Nanobody design against a cupin domain protein from Candidatus Methanofastidiosa

This site posed a problem of mixed chemistry. The target's exposed aromatic rings (Y15, F41, F45, Y81) lay among strand backbone, acidic loop residues (E43, E47) and a charged stretch from R102 to D104, so a binder had to cover nonpolar surface without stranding the polar groups beside it. All structures and binding outcomes here were computed, and none was measured.

Target sequence: MPFKNLKDIEEKVIYPGYKAKFIHSENITLAHWTIEEGSSFPEHFHENEQILSVLEGKLELRIGDKTKILKQGEAAIIPPYIAHSGKAIKKTNAIDVFYPLRRDYF

Starting nanobody, numbered sequentially along the chain: EVQLVESGGGLVQPGGSLRLSCVGSGRFIGIASQGWYRQAPGQEPEFLARISASGRTDYADSVKGRFTISRDLAKSTVYLQMDYLKPEDTAVYYCNAEGIFAPDDAWGQGTQVTVSS

This is the structural model for those sequences.
Amino acid sequence: MPFKNLKDIEEKVIYPGYKAKFIHSENITLAHWTIEEGSSFPEHFHENEQILSVLEGKLELRIGDKTKILKQGEAAIIPPYIAHSGKAIKKTNAIDVFYPLRRDYF
Amino acid sequence: EVQLVESGGGLVQPGGSLRLSCVGSGRFIGIASQGWYRQAPGQEPEFLARISASGRTDYADSVKGRFTISRDLAKSTVYLQMDYLKPEDTAVYYCNAEGIFAPDDAWGQGTQVTVSS
């Protein structure tokens, strides 16, 4: 079924304060994040290229040696294998897109 | 299910060198760090070297200056270069990958290094 409704998708806790609903295509994973204020996501890397777009709130994002607080309308590109971490300054809603798809989130 | 496989162990004379490899497969939510440990017969496990997600390295005093951790992320491989080996370095060497969650931590099966004249 090619049409999706977020209301029908199970929300998963990926890390304390980081919850997401996932849509997986053949090649791409899209994540709808809800991130609680003050929640940190530890520094890590993965093979997947990632684009993170902030829809609401404020998310401090460190990518390699660069850091920025992203707010509504701002986005980041995280290349494959680049270490990154995050902290929600305010409760944040964001979209992540991953290529190749994140089978570890299934 | 993350799997780690060590290779490169063996018998070497004192003063010699060995290079250990650790090839990883399977899936993490994300890799926080990778490292090497060893355990000699009758001894407690010993931390040797760690490389963080960003590439920062940390070494135990006992091996600093003789051992070097490195990695090739595209090949999912972590290396331990061991120089100036001593009989005291005889042990089973294990690689480790630490994920964001504790259940994602992975350990290899170990590879034997024997340093004897």

Initially, the binder's CDR1 reached from the target's F45 to Y105, and its CDR3 covered I14, Y15, F41, P42 and H44. Each variant was compared with the parent sequence, meaning the best design up to that point.

The I31→H variant, in CDR1, was dropped, with far weaker predicted binding. The binder's I31 had packed against the target's F45 and formed a backbone-to-backbone hydrogen bond with it. With histidine, no reliable binding pose emerged. A flat, polar ring probably fitted this spot less well than a branched hydrocarbon.

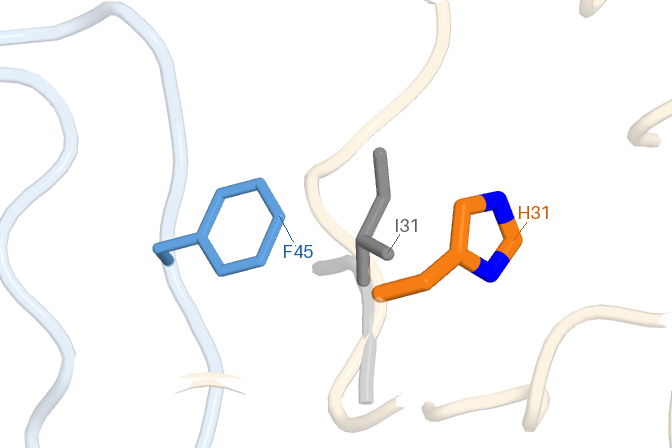
I31→H near the target's F45, with the old side chain gray, the new one orange and target residues blue. Only one of the repeated predictions is pictured each time, with dashes for its possible hydrogen bonds; a bond that most other predictions lack is treated as absent in the text.

Under F28→N and I29→D in CDR1, with R56→Y in CDR2, predicted affinity moved downward. The binder's F28 had grazed the target's R102 and D104, I29 had hydrogen-bonded to R102 and packed on Y105, and R56 had sat near the like-charged R62. The variant could not be placed with confidence. Making two hydrophobic residues polar may have outweighed any relief of repulsion, though no edit was isolated.

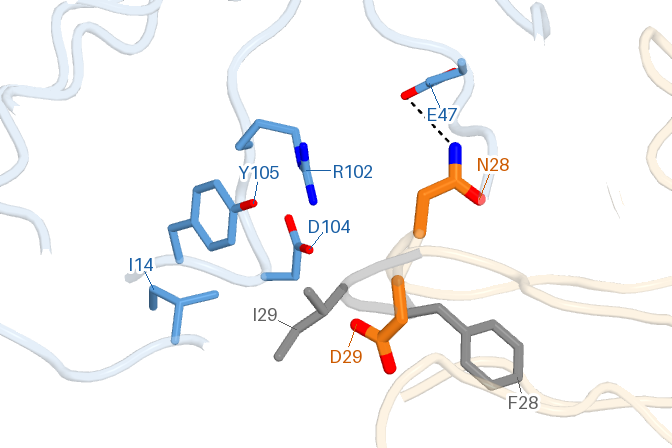
I29→D and F28→N with the target's I14, E47, R102, D104 and Y105.

The I29→Y variant's modelled grip on the target was tighter than before, and it became the parent sequence. The tyrosine kept a backbone hydrogen bond with the target's R102 and exchanged packing on Y105 for packing on R102, R103 and D104. The binder's R27 came off the target's R103, while F28 gained backbone hydrogen bonds with E47 and packing on Y81. A broad ring with a polar tip plausibly suited this charged stretch and helped reseat the loop.

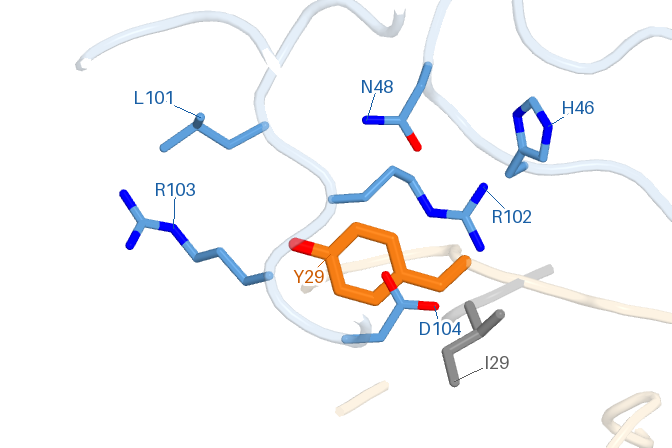
I29→Y near the target's N48, R102, R103 and D104, with the old binder laid onto the new pose.

With Y29→F, the binder's predicted hold loosened sharply. Phenylalanine retained packing only on the target's D104 and lost the hydrogen bond to R102, while the binder's F28 lost a hydrogen bond to E47 and its contact with Y81. Since only the hydroxyl had been removed, that group appeared important for positioning the ring in these polar surroundings.

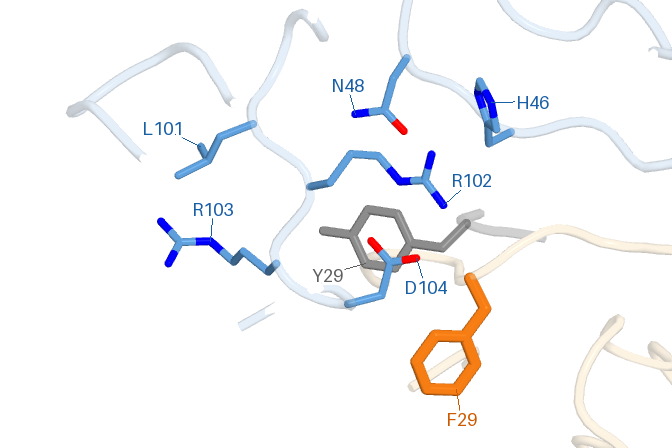
Y29→F near the target's N48, R102, R103 and D104.

The R27→Q variant, in CDR1, brought no real gain or loss in predicted binding and was set aside. In the parent sequence, R27 formed a salt bridge with the target's E47, whereas glutamine rested against R103. The binder's F28 again lost a hydrogen bond to E47 and its Y81 contact. The salt bridge seemed dispensable, as exposed ion pairs often are.

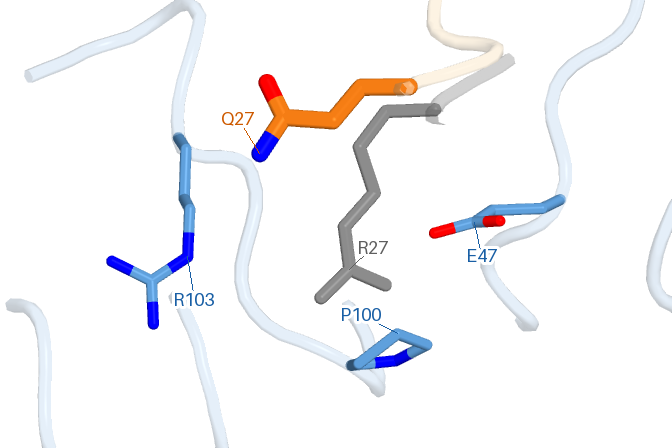
R27→Q with the target's E47, P100 and R103.

Under R27→G and A32→R in CDR1, with I100→L in CDR3, predicted affinity moved upward, and all three edits were carried forward. Glycine gave up the salt bridge to the target's E47. Arginine brushed P42, E43 and H44, where alanine had only brushed E43, and leucine kept F41 and H44 but left P42. The binder's S54 also lost a backbone hydrogen bond with E43. These contacts did not explain the gain, and no single edit could be credited.

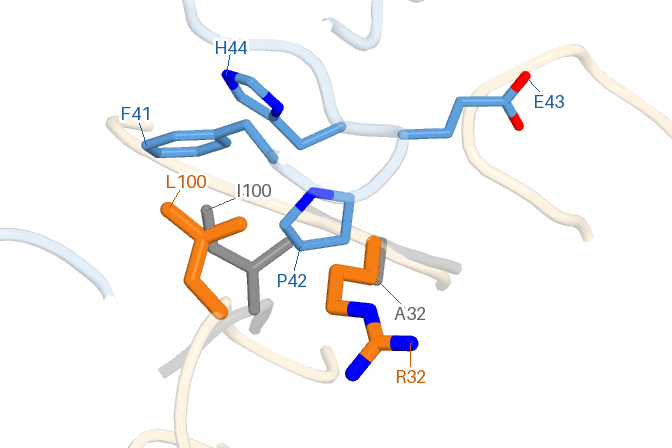
I100→L and A32→R with the target's F41, P42, E43 and H44.

The I31→R variant's computed grip was far looser than before. Isoleucine's packing and backbone pairing with the target's F45 gave way to an uncertain pose. As with histidine, a larger polar side chain seemed ill suited here, and the target's nearby R102 may also have repelled the added charge.

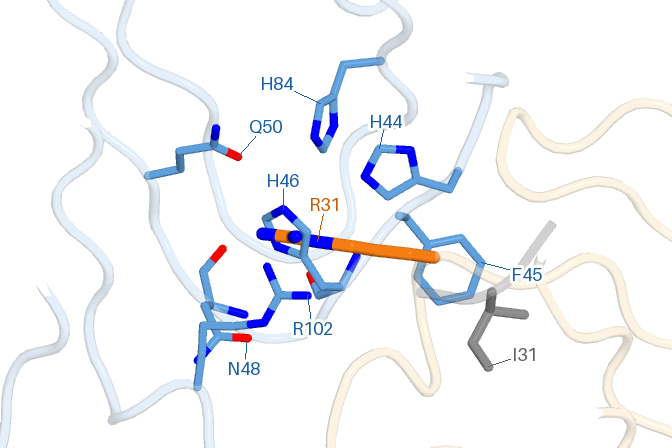
I31→R laid onto the earlier design's pose, near the target's H44, F45, H46 and R102.

With S52→P in CDR2, the modelled hold loosened. Serine had only skimmed the target's E43, and proline made no consistent contact, but the binder's nearby S54 lost its hydrogen bond to E43. Proline's constrained backbone may have shifted the loop that presented it.

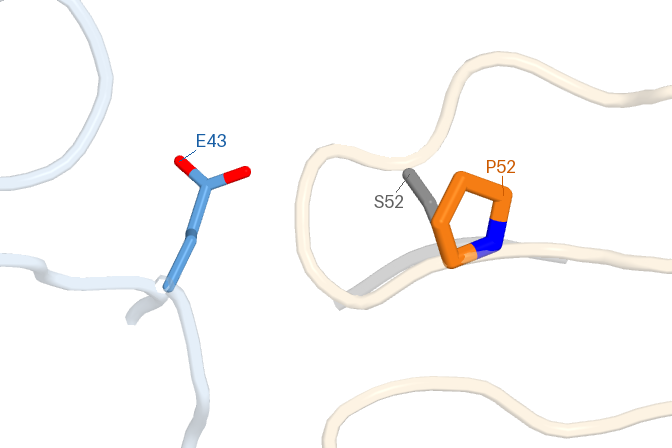
S52→P beside the target's E43.

The variant combining S52→L and S54→P in CDR2 with F101→I in CDR3 was dropped, as it was predicted to bind much worse. Leucine grazed the target's A83 instead of E43, proline gave up the hydrogen bond to E43, and the binder's A53 lost its packing there too. Position 101 moved from the target's Y15 to I14, and L100 gained P42. Detachment of CDR2 from E43 was a plausible cause, though the edits were not separated.

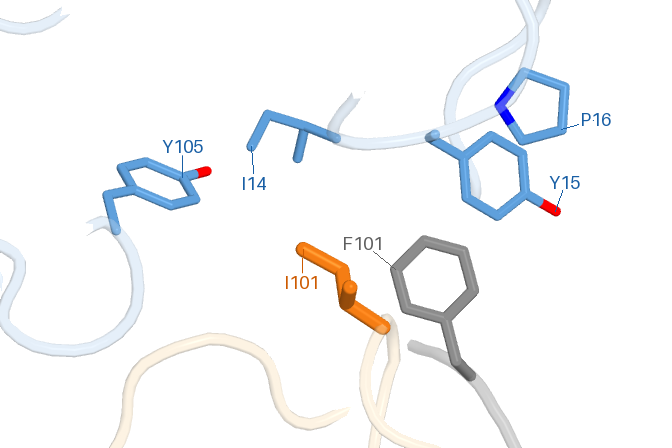
F101→I with the target's I14, Y15, P16 and Y105.

Under Y29→W, A53→V and F101→L, one edit in each CDR, predicted affinity fell steeply. The binder's Y29 had lain against the target's N48 and R102 to D104, A53 against E43 and H44, and F101 against Y15. No dependable pose remained. Losing the tyrosine hydroxyl or adding bulk at 29 or 53 could each have contributed.

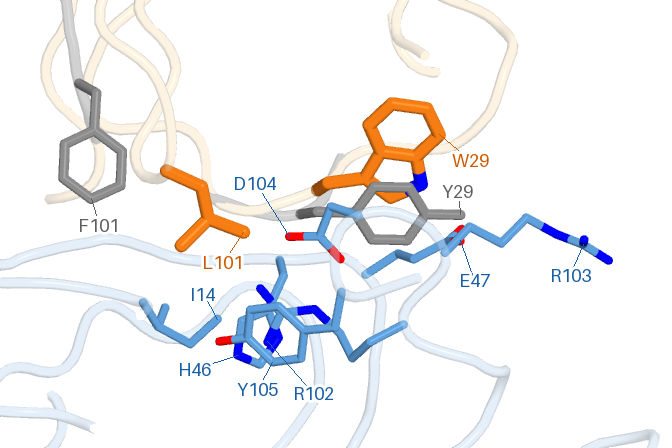
Y29→W and F101→L near the target's I14, R102, R103, D104 and Y105.

The R32→I variant's predicted grip was looser than before. Arginine had lightly touched the target's P42, E43 and H44, while isoleucine only skimmed E43. The binder's G30 gained a backbone bond with the target's F45, L100 gained P42, and F101 moved from Y15 to Y105. Arginine's reach, or its charge near acidic E43, may have mattered more than its light contacts suggested.

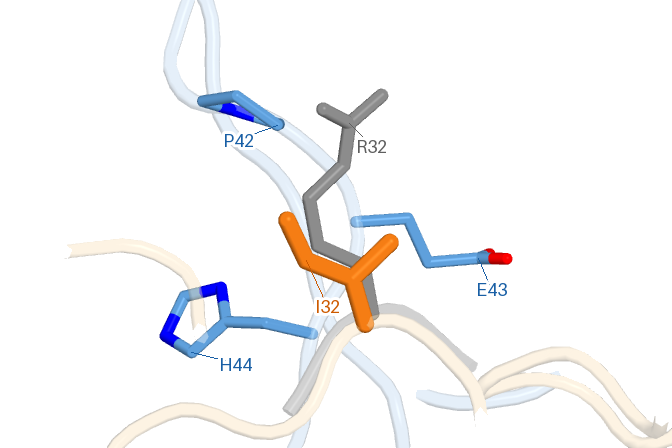
R32→I with the target's P42, E43 and H44.

With G30→P and I31→V in CDR1, plus S52→L, the computed hold loosened. Proline packed on the target's H44 and R102, where glycine had made only glancing contacts, valine preserved both interactions with F45, and leucine had no stable partner. The binder's F28, L100 and S54 gained contacts, but F28 lost its backbone hydrogen bonds with the target's E47, and Y29 its bond with R102. Proline may have distorted CDR1, though its effect was not isolated.

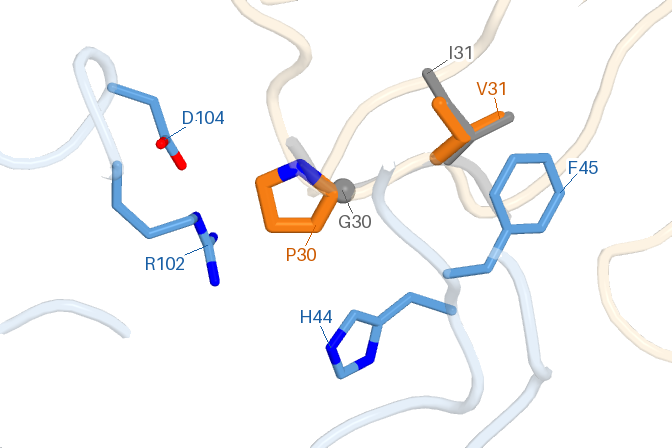
G30→P and I31→V with the target's H44, F45, R102 and D104.

The S33→G variant, in CDR1, was predicted to bind better and became the parent sequence. Neither residue made lasting contact with the target. However, the binder's G30 gained a backbone-to-backbone hydrogen bond with the target's F45, R32 settled onto P42, and F101 reached P16, although Y29 lost its bond to R102. The benefit was probably indirect, with glycine giving the loop room or freedom to lie along the target's strand.

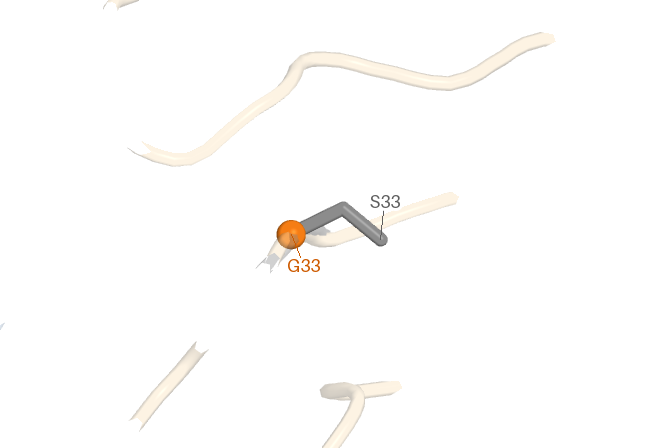
S33→G, with no target residue close enough to be drawn.

Under R32→S, predicted affinity moved downward. Serine lost arginine's packing on the target's P42 and only brushed E43 and H44. The binder's L100 picked up P42, and F101 traded P16 for I14 and F41. Both a nonpolar and a small polar replacement had now fallen short, suggesting that this position benefited from length, positive charge or both.

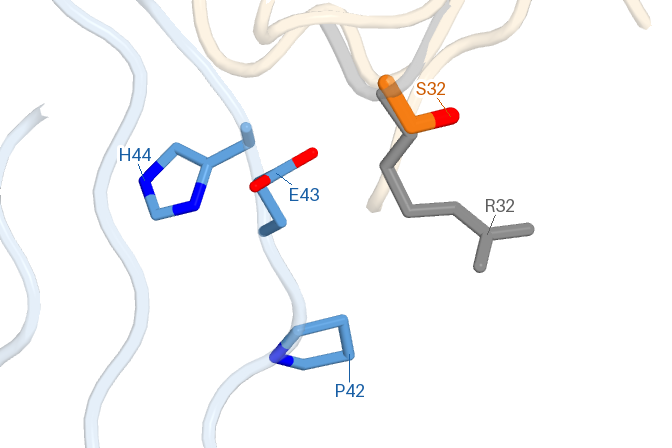
R32→S with the target's P42, E43 and H44.

With G26→E in CDR1, A53→G and F101→D together, the modelled grip was far looser than before. The binder's G26 had made no regular contact, A53 had packed on the target's E43, H44 and F45, and F101 on Y15 and P16. The variant had no trustworthy pose, leaving lost packing, added negative charge and altered loop flexibility all as possible causes.

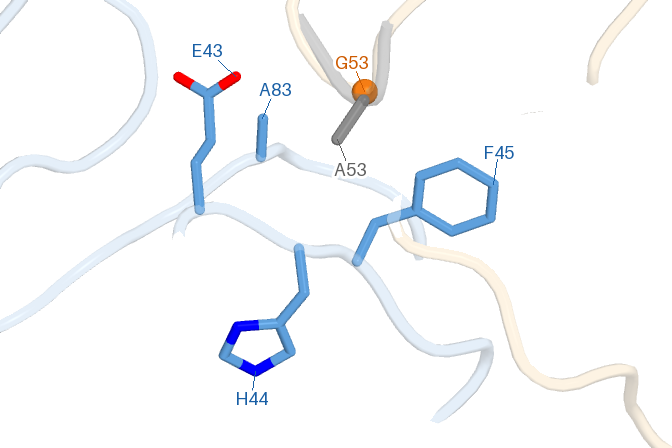
A53→G laid onto the earlier design's pose, with the target's E43, H44, F45 and A83.

With A53→V alone, the predicted hold loosened greatly. Valine kept alanine's contacts with the target's E43, H44 and F45 and added A83, but the binder's S54 lost its hydrogen bond to E43. The space probably fitted a methyl group closely, so that a branched side chain displaced CDR2 even while touching more of the target.

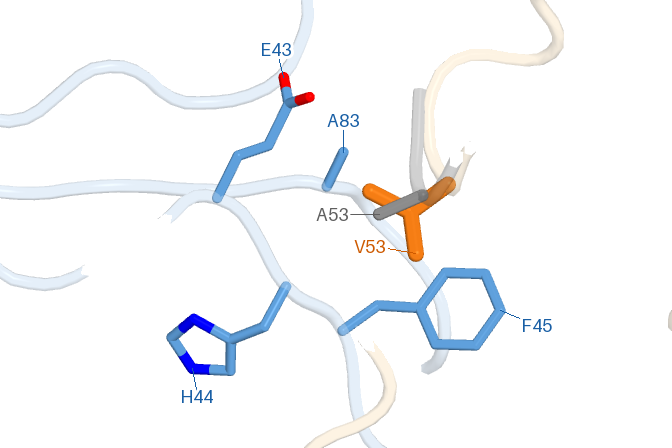
A53→V with the target's E43, H44, F45 and A83.

The F101→D variant showed essentially no gain or loss in predicted binding and was not kept. Phenylalanine's packing on the target's Y15 and P16 shrank to aspartate's faint contact with Y15. That packing apparently contributed little, which suggested that the earlier three-edit loss involving F101→D depended on G26→E, A53→G or the combination.

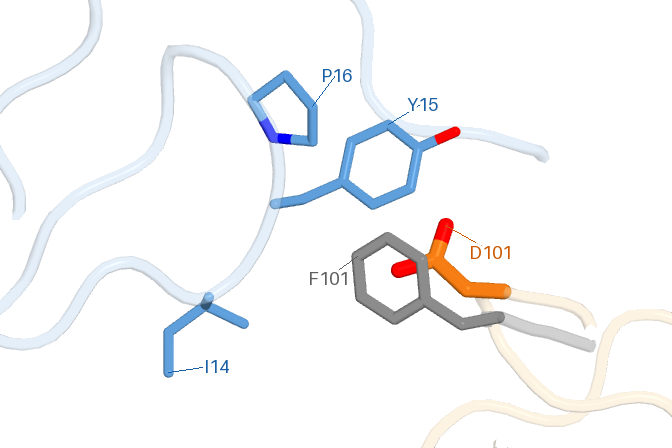
F101→D with the target's I14, Y15 and P16.

The best design was the S33→G variant, which also carried R27→G, I29→Y, A32→R and I100→L. It had a confidently modelled interface and was predicted to bind far better than the starting nanobody.

Final sequence: EVQLVESGGGLVQPGGSLRLSCVGSGGFYGIRGQGWYRQAPGQEPEFLARISASGRTDYADSVKGRFTISRDLAKSTVYLQMDYLKPEDTAVYYCNAEGLFAPDDAWGQGTQVTVSS

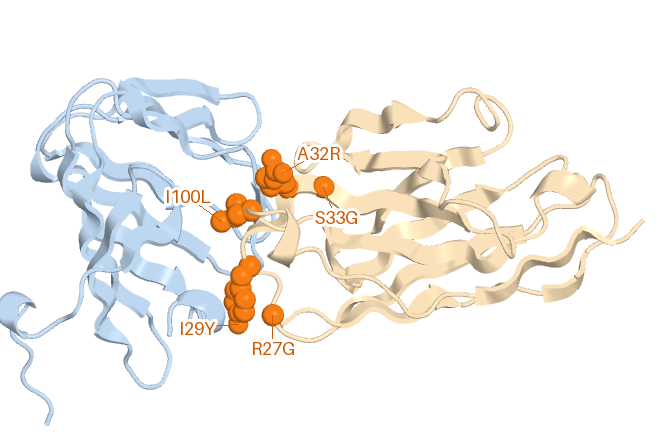
The whole final complex, with the target pale blue, the binder pale orange and side chains that differ from the start as orange spheres.

For this target, the predictions favored a CDR1 that paired its backbone with the target's, through the binder's F28 at E47 and its G30 and I31 at F45. They favored tyrosine at 29 against the target's N48 and R102 to D104, a compact aliphatic residue at 31 on F45, arginine at 32 over P42, and glycine at 33. In CDR2, they favored alanine at 53 against the target's E43 to F45, with S54 placed to hydrogen-bond to E43. The binder's L100 on F41 and H44, and framework L73 on F45 and Y81, supplied further packing, although neither was tested alone. Positions 27 and 101 appeared tolerant.

The edits to avoid, by these predictions, were removing the hydroxyl at 29, placing large polar residues at 31, shortening 32, enlarging 53 and putting proline at 52. Prolines at 30 and 54 were also suspect, but appeared only alongside other edits.